# Nanobody variants against a bacterial OmpR/PhoB-type domain-containing protein

Target sequence: MSQLVTRQGKKITLKPREYELLEYLMRHAGQVVTRTMLLEDVWDFHFDPQTSVVESHISRLRSKIDRGFPVELLATIRGAGYRLGGD

Starting nanobody (VHH) binder, numbered sequentially along the chain: EVQLVESGGGVVQPGRSLRLSCAASGFTFSRYNMHWVRQAPGKGLEWIGNIMYFGIARYNPSLKSLVTISRDDSTNTLYLQMNSLRAEDTAIYYCARSEFQAFGMSEFDYWGKGTLVTVSS

Predicted complex (target, then binder):
């Protein structure tokens, strides 16, 4: 179910899973969230599915919330996971 | 001495637009999440939405009002833009601050005194 999200007044249209991913990352704003945490808490997978489902959804979310803006909010922390919000 | 002061309320006709402001002082505004909450006559508090310290805003999915939340960290000001106002938007509007990762209104640590918006013909 899509939800209204804005950045600098601009509406951002998210698919349901993209919104759930954003919501989870916002709950952990400023903290590194691991791939395993996302699999378990957003996808309800308690095993490694051997797919790039997390990575592809992160990529789509990043393109929607950061494209066209001067500051990139969604970072990949190599070897650890992902972080939404500032350092 | 954290202070939040709302302004911009008043009497407006249905269908019009109104922008509320919340002036913040006494803390590092750019590090905090900010919220708008309203209370209609005889009703409880209704969370309108928030804007994260990094500028992404979310809105109450049950709210039928046409609103947009923004912030200007250079002036320490939070905004609520309300469009196509209806009589049911009549309420006292409050801004509030939350700590990092607050998940409910009980966790908002500072509130403004509110500004009254009356939508009437």
């Amino acid at each position: 179910m899509s939800q209204l999200v804005t950045r600098q007044g601009k509406k951002i249209t998210l698919k349901p899973r993209e919104y759930e991913l954003l919501e989870y990352l916002m709950r952990h704003a400023g903290q590194v969230v691991t791939r395993t945490m996302l699999l378990e808490d957003v996808w309800d997978f308690h095993f490694d599915p051997q797919t790039s489902v997390v990575e592809s959804h992160i990529s789509r979310l990043r393109s929607k919330i950061d494209r066209g803006f001067p500051v990139e909010l969604l970072a990949t922390i190599r070897g650890a996971g992902y972080r939404l919000g500032g350092d | 001495e954290v202070q939040l002061v709302e302004s911009g309320g008043g009497v407006v006709q249905p269908g019009r637009s109104l922008r509320l402001s919340c002036a913040a002082s006494g803390f590092t505004f750019s590090r905090y999440n900010m919220h708008w909450v309203r209370q209609a006559p005889g009703k409880g508090l209704e969370w309108i939405g928030n804007i994260m310290y990094f500028g992404i805003a979310r809105y109450n999915p049950s709210l039928k009002s046409l609103v947009t939340i923004s912030r200007d960290d250079s002036t320490n000001t939070l905004y609520l833009q309300m469009n196509s106002l209806r009589a049911e938007d009549t309420a006292i509007y409050y801004c509030a601050r939350s700590e990092f990762q607050a998940f409910g209104m009980s966790e908002f640590d500072y509130w403004g005194k509110g500004t009254l918006v009356t939508v009437s013909s």

All structures and outcomes here are computed predictions, and none has been tested by experiment.

## 1. Candidate F100K

The binder's Phe100, in the CDR3 loop, has no consistent contact with the target. Swapping it for lysine is predicted to stabilize the complex greatly, and this candidate becomes the baseline, the design on which further swaps are made and judged.

Lys100 only grazes the target's Met26, Ala29 and Asp87, while binder Tyr53 gains a hydrogen bond to the backbone of target Gly30. A positive side chain may suit this spot near an aspartate better than an unpartnered hydrophobic ring.

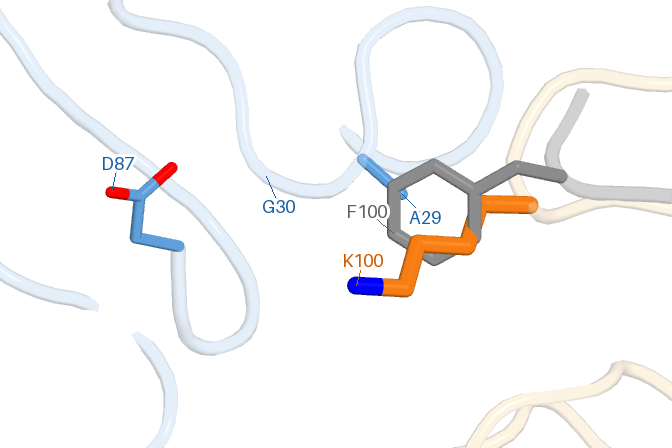
F100K near target Ala29, Gly30 and Asp87, with the old side chain in gray, the new one in orange and target residues in blue. In every panel, a dashed line is a polar contact in that particular model; the text follows the consensus of the predictions, so the two can differ.

## 2. Candidate Y53I

Tyr53, in the binder's CDR2, rests against target Ala29 and Gly85 and hydrogen bonds to the Gly30 backbone. With isoleucine here, predicted binding is sharply reduced, so the baseline stays.

The candidate cannot be placed on the target with confidence. Isoleucine has neither a flat ring nor a hydroxyl, and probably cannot reproduce tyrosine's fit against these small residues.

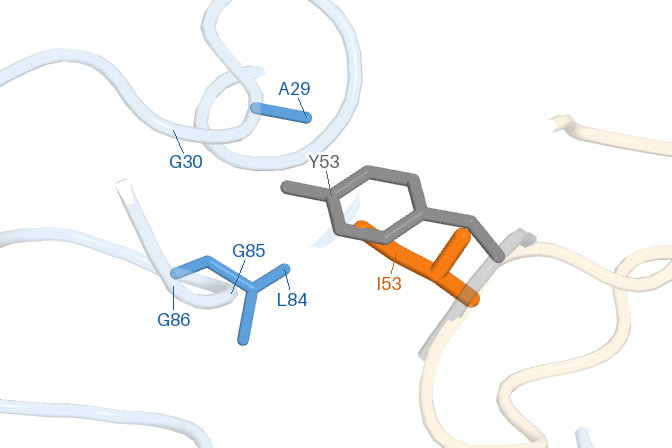
Y53I laid onto the baseline's pose, with target Ala29, Gly30 and Gly85.

## 3. Candidate R58I

This swap puts isoleucine in place of CDR2's Arg58, which forms a salt bridge with target Glu23. Predicted binding is improved, and Ile58 joins the baseline.

Ile58 lies against target Met26, and binder Phe103 now reaches that methionine too. Hydrophobic cover for Met26 seems to be worth more than the salt bridge, perhaps because charged groups must shed water to pair.

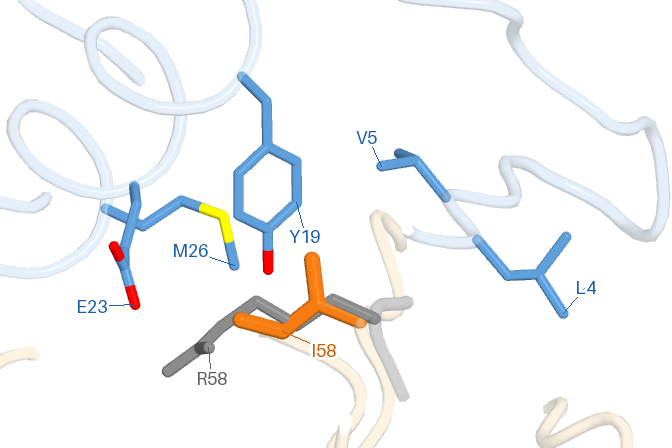
R58I with target Val5, Tyr19, Glu23 and Met26.

## 4. Candidate M52L

The binder's Met52, in CDR2, also contacts Met26, which lies in a target helix. Leucine in its place is predicted to destabilize the complex strongly, and methionine is kept.

Leu52 still meets Met26, and binder Ile58 picks up target Tyr19. However, the binder's Tyr53, Ile56 and Gln101 lose their respective contacts with target Gly30, Leu22 and Gln31. A branched side chain may fit less easily than flexible methionine and displace its neighbors.

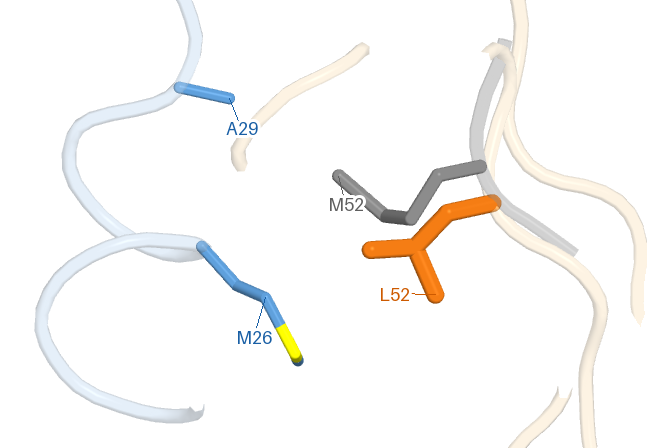
M52L beside target Met26 and Ala29.

## 5. Candidate K100R

Arginine replaces the binder's Lys100, which in the baseline brushes target Met26 and Ala29. Predicted binding is essentially unchanged, so lysine stays.

Arg100 makes similarly light contacts and also skims target Asp87. That fits a position favoring a polar, perhaps positive, side chain without demanding an exact shape.

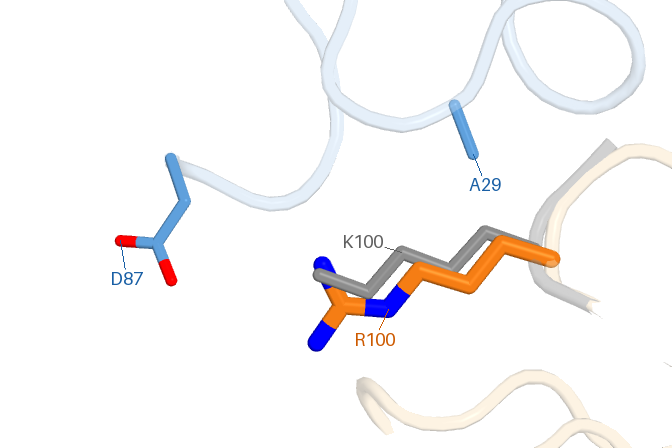
K100R near target Ala29 and Asp87.

## 6. Candidate F54L

Phe54, in CDR2, sits against the target's Leu73, Leu84 and Gly85. The swap to leucine greatly reduces predicted binding and is not carried forward.

Leu54 keeps Leu73 and Gly85 but loses Leu84. New contacts from binder Met52 to target Leu84, and from binder Ile58 to target Tyr19, do not compensate. This patch probably needs the breadth of the ring as well as its hydrophobicity.

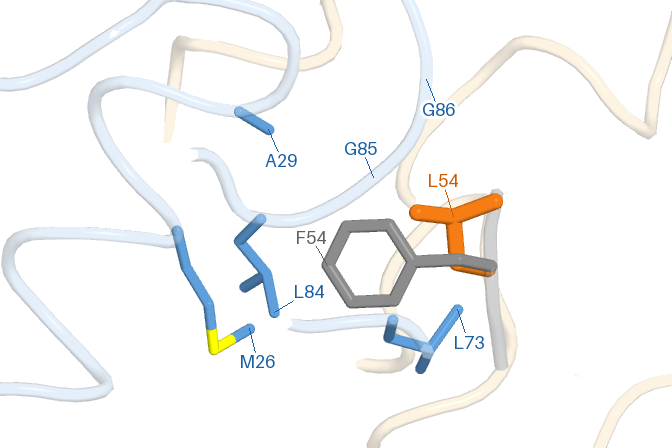
F54L with target Leu73, Leu84 and Gly85.

## 7. Candidate G55I

CDR2's Gly55, here changed to isoleucine, makes only glancing contact with target Thr6, Arg7 and Gln8. The swap is predicted to destabilize the complex severely, leaving the baseline as it is.

No reliable bound arrangement emerges. A bulky side chain may crowd the target loop, or CDR2 may need a backbone bend that glycine adopts most easily.

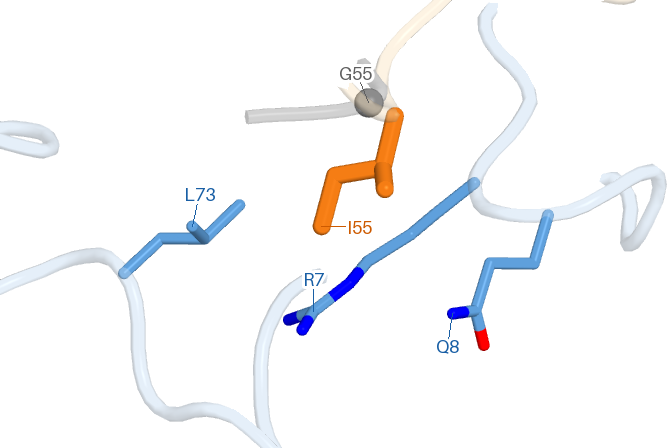
G55I near target Arg7, Gln8 and Leu73.

## 8. Candidate I56W

Tryptophan takes the place of CDR2's Ile56, which nestles among target Arg7, Leu22, Met26, Ile65 and Leu73. Predicted binding is greatly reduced, and isoleucine remains.

The binder's position becomes uncertain, so no new contacts can be assigned. Isoleucine is already well surrounded, and the much larger indole ring probably has no room.

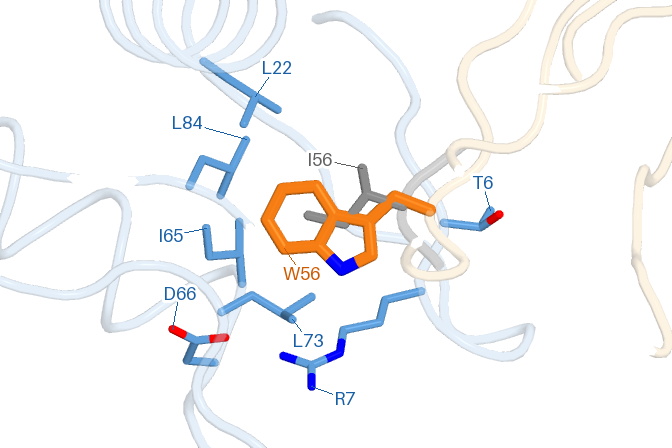
I56W among target Arg7, Leu22, Ile65 and Leu73.

## 9. Candidate Y53D, F54Y, I58V

Three CDR2 residues change together: Tyr53, which meets target Ala29, Gly30 and Gly85; Phe54, which covers Leu73, Leu84 and Gly85; and Ile58, which touches Met26. The combination is predicted to destabilize the complex greatly and is set aside.

The candidate has no dependable placement, and no single swap can be blamed. Aspartate trades a ring for a charge, tyrosine brings a hydroxyl to a hydrophobic patch, and valine shortens the reach toward Met26. Any of these could contribute.

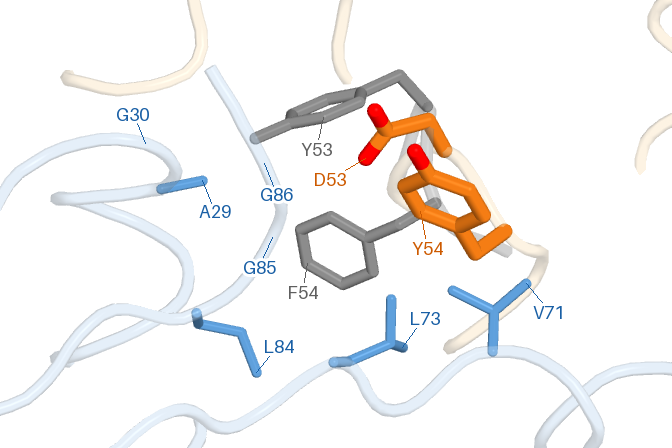
F54Y and Y53D with target Ala29, Gly30, Leu73, Leu84 and Gly85.

## 10. Candidate I56R

Binder Ile56, in its pocket between target Arg7 and hydrophobic residues such as Ile65 and Leu73, now becomes arginine. The result is a large reduction in predicted binding, and the baseline holds.

The prediction settles on no trustworthy complex. Arginine would probably bury a positive charge close to Arg7, and like tryptophan it may simply be too large.

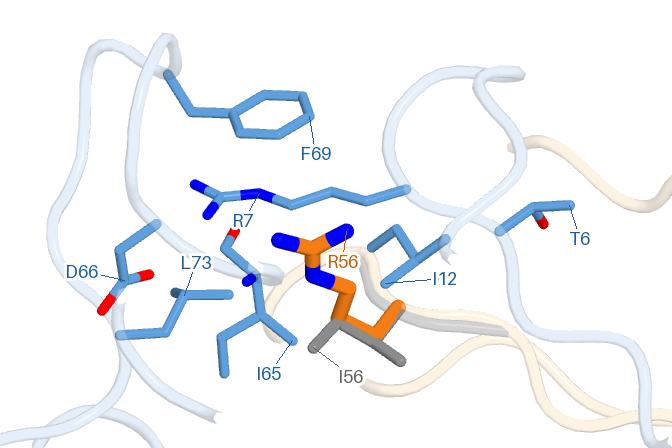
I56R laid onto the baseline's pose, with target Arg7, Ile65, Asp66 and Leu73.

## 11. Candidate F54V

This swap puts valine at binder Phe54, whose ring spans target Leu73, Leu84 and Gly85. It is predicted to destabilize the complex strongly, so phenylalanine is retained.

Val54 reaches only Leu73. Binder Met52 gains target Leu84, while binder Gln101 loses target Gln31. As with leucine, a smaller aliphatic side chain appears unable to cover the patch.

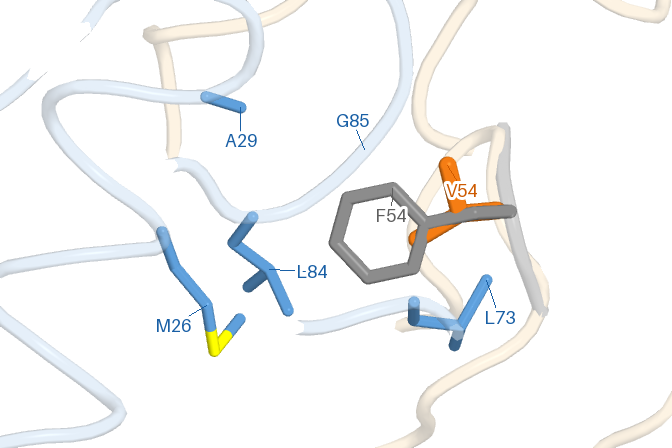
F54V with target Leu73, Leu84 and Gly85.

## 12. Candidate Q101G, A102S, F103I

These swaps all fall in CDR3. Gln101 touches target Arg27, His28 and Gln31 and hydrogen bonds to the Ala29 backbone, Ala102 has no lasting contact, and Phe103 leans on target Met26 and Arg27. Predicted binding is about the same, and the baseline is kept.

Gly101 retains only faint contacts, Ser102 stays free of the target, and Ile103 keeps both of phenylalanine's partners. Binder Ile58 gains target Tyr19, while binder Ile56 loses target Leu22. Gln101 may matter less than its contacts suggest, although the swaps could be offsetting one another.

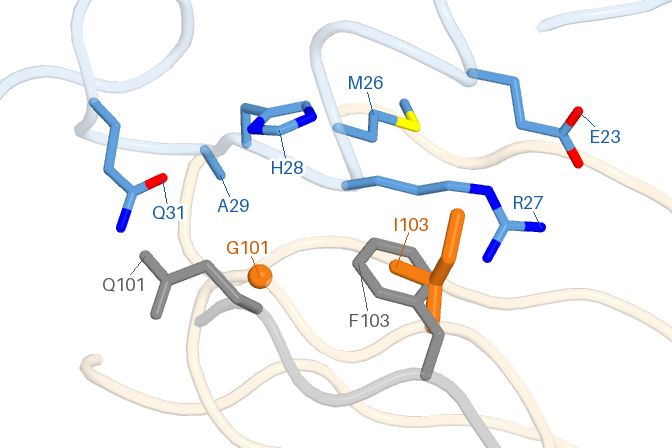
Q101G and F103I with target Met26, Arg27, His28, Ala29 and Gln31.

## 13. Candidate Y53W, F54V, G55E

This candidate alters a continuous stretch of CDR2: Tyr53, bonded to target Gly30; Phe54, over target Leu73, Leu84 and Gly85; and Gly55, close to the loop at target Gln8. Predicted binding is reduced by a wide margin, and none of the swaps is kept.

Trp53 lies on Ala29, Gly30 and Gly85 without the hydrogen bond, and Val54 holds only Leu73. Glu55 hydrogen bonds to Gln8, and binder Tyr59 and Phe103 also gain contacts, but binder Ile56 loses target Arg7 and Ile65. The gains apparently cannot replace the central packing. F54V is very costly alone, so the effects of the other two swaps remain unclear.

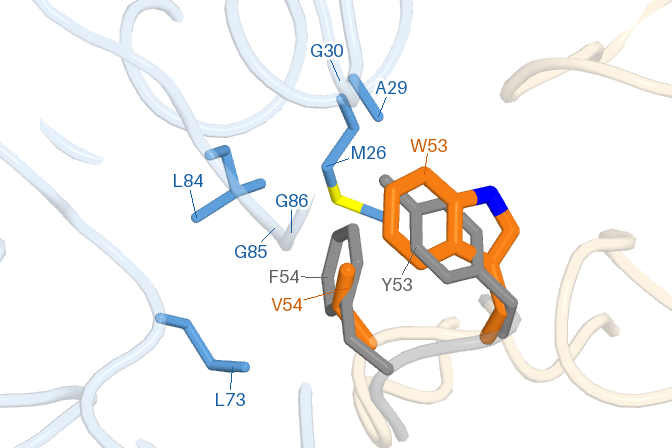
Y53W and F54V with target Ala29, Gly30, Leu73, Leu84 and Gly85.

## 14. Candidate A57V, F103I, F108I

Ala57, in CDR2, shares a backbone hydrogen bond with target Thr6. In CDR3, Phe103 contacts target Met26 and Arg27, while Phe108 has no regular target partner. Together, the three swaps are predicted to stabilize the complex, and this candidate becomes the baseline.

Val57 keeps the backbone bond, Ile103 adds target Glu23, and Ile108 stays off the target. Binder Glu107 gains a salt bridge with Arg27, and binder Tyr59 trades its hydrogen bond to Thr6 for a backbone bond with target Leu4. The binder's Ile56 and Gln101 lose target Leu22 and Gln31, respectively. The loops may settle into a better overall fit, but the gain cannot be assigned to one swap.

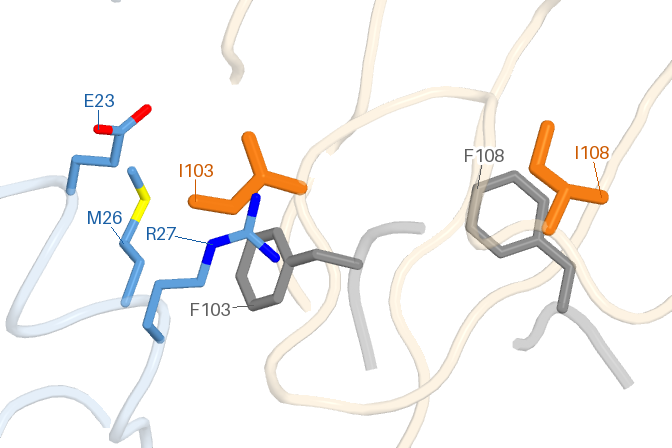
F103I and F108I, shown with target Glu23, Met26 and Arg27.

## 15. Candidate M52T

Threonine replaces binder Met52, which still rests on target Met26. Predicted binding is much reduced, so methionine stays.

Thr52 scarcely reaches Met26, and binder Ile56 loses target Ile65. Threonine and leucine are both shorter than methionine and branched, which suggests that this site favors a long, flexible hydrophobic chain.

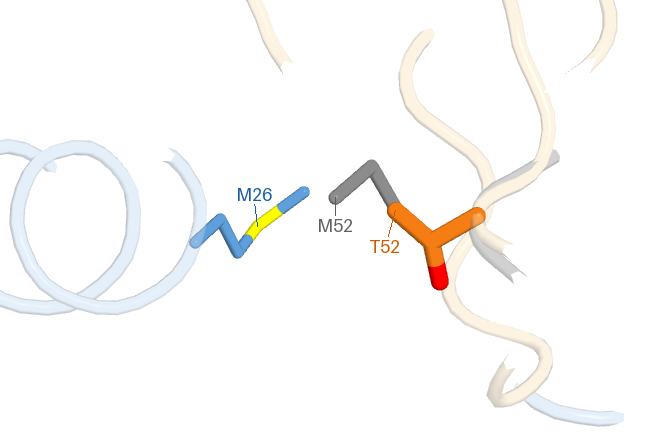
M52T beside target Met26.

## 16. Candidate Y59F

CDR2's Tyr59 lies along target Leu4 and Thr6, with its backbone bonded to that of Leu4. Removing its hydroxyl leaves predicted binding practically unchanged, and the baseline keeps tyrosine.

Phe59 preserves these contacts and adds a backbone hydrogen bond to target Gln3. The hydroxyl seems dispensable, probably because the ring and main chain do the work.

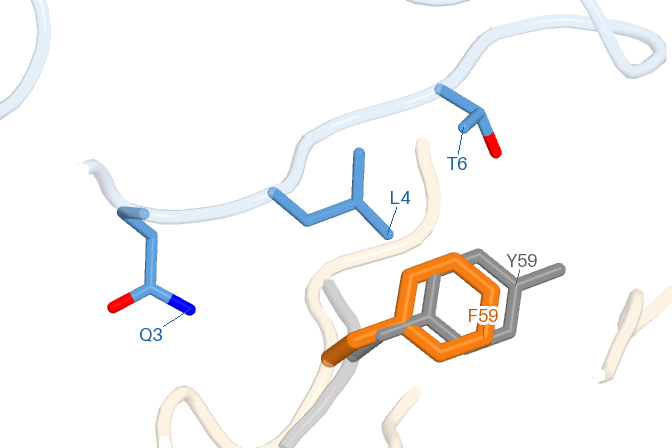
Y59F with target Gln3, Leu4 and Thr6.

## 17. Candidate Y53F, G55P, Y59F

In CDR2, Tyr53 now hydrogen bonds to the backbones of target Gly30 and Gly85, Gly55 skirts target Thr6 through Gln8, and Tyr59 meets target Leu4 and Thr6. Swapping all three is predicted to destabilize the complex severely, and the baseline stands.

No bound position can be assigned with confidence. Because Y59F is neutral alone, suspicion falls on the other two swaps. Phe53 lacks the hydrogen-bonding hydroxyl and Pro55 restricts the backbone, but their effects cannot be separated here.

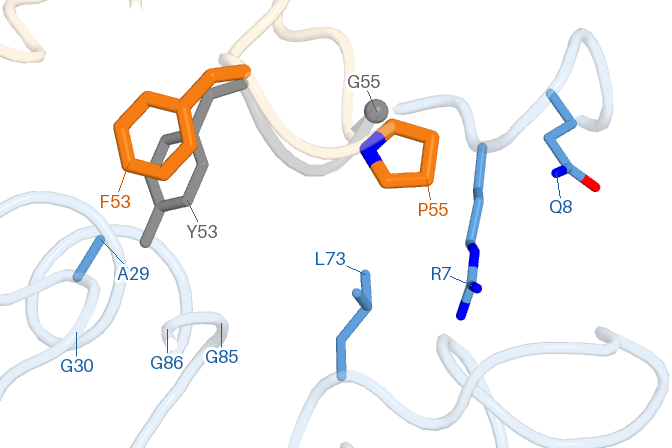
Y53F and G55P with target Arg7, Gln8, Ala29, Gly30 and Gly85.

## 18. Candidate Y59W

Binder Tyr59, against target Leu4 and Thr6, is enlarged to tryptophan. The swap is predicted neither to stabilize nor to destabilize the complex appreciably, and it is not adopted.

Trp59 keeps the existing contacts, reaches target Val5 and hydrogen bonds to Thr6. The site appears to have room for different aromatic rings, though the contacts do not explain why these additions bring no gain.

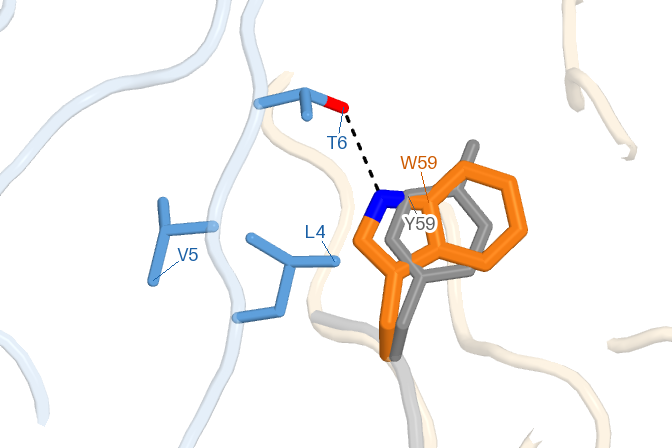
Y59W with target Leu4, Val5 and Thr6.

## The final design and what the target favors

The best design overall is candidate 14, which carries A57V, R58I, F100K, F103I and F108I. Its interface is modelled with confidence, and its predicted binding is greatly improved over the start.

Final sequence: EVQLVESGGGVVQPGRSLRLSCAASGFTFSRYNMHWVRQAPGKGLEWIGNIMYFGIVIYNPSLKSLVTISRDDSTNTLYLQMNSLRAEDTAIYYCARSEKQAIGMSEIDYWGKGTLVTVSS

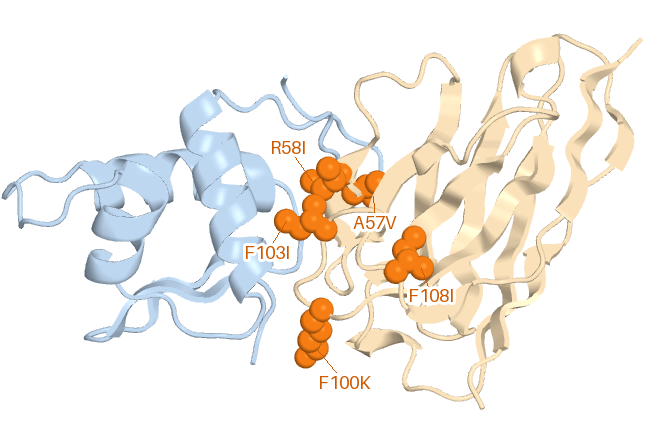
The whole final complex, with the target in pale blue, the binder in pale orange and the side chains that differ from the start as orange spheres.

The predictions favor an interface carried by the binder's CDR2. They prefer flexible methionine at 52 against target Met26, tyrosine at 53 to bond with the target backbone at Gly30 and Gly85, and phenylalanine at 54 across target Leu73 and Leu84. Glycine does best at 55, and compact, hydrophobic isoleucine at 56 beside target Ile65 and Leu73. At 58, isoleucine on Met26 is preferred to a salt-bridging arginine. Binder positions 57 and 59 pair with the target backbone at Thr6 and Leu4, and 59 accepts tyrosine, phenylalanine or tryptophan.

CDR3 appears more tolerant. The predictions favor lysine or arginine at 100 and accept a hydrophobic residue at 103 against target Met26 and Arg27, while the benefit of Val57, Ile103 and Ile108 is seen only as a set. They argue against shorter, branched side chains at 52, 53 and 54, against giving up glycine at 55, and against much greater bulk or a positive charge at 56.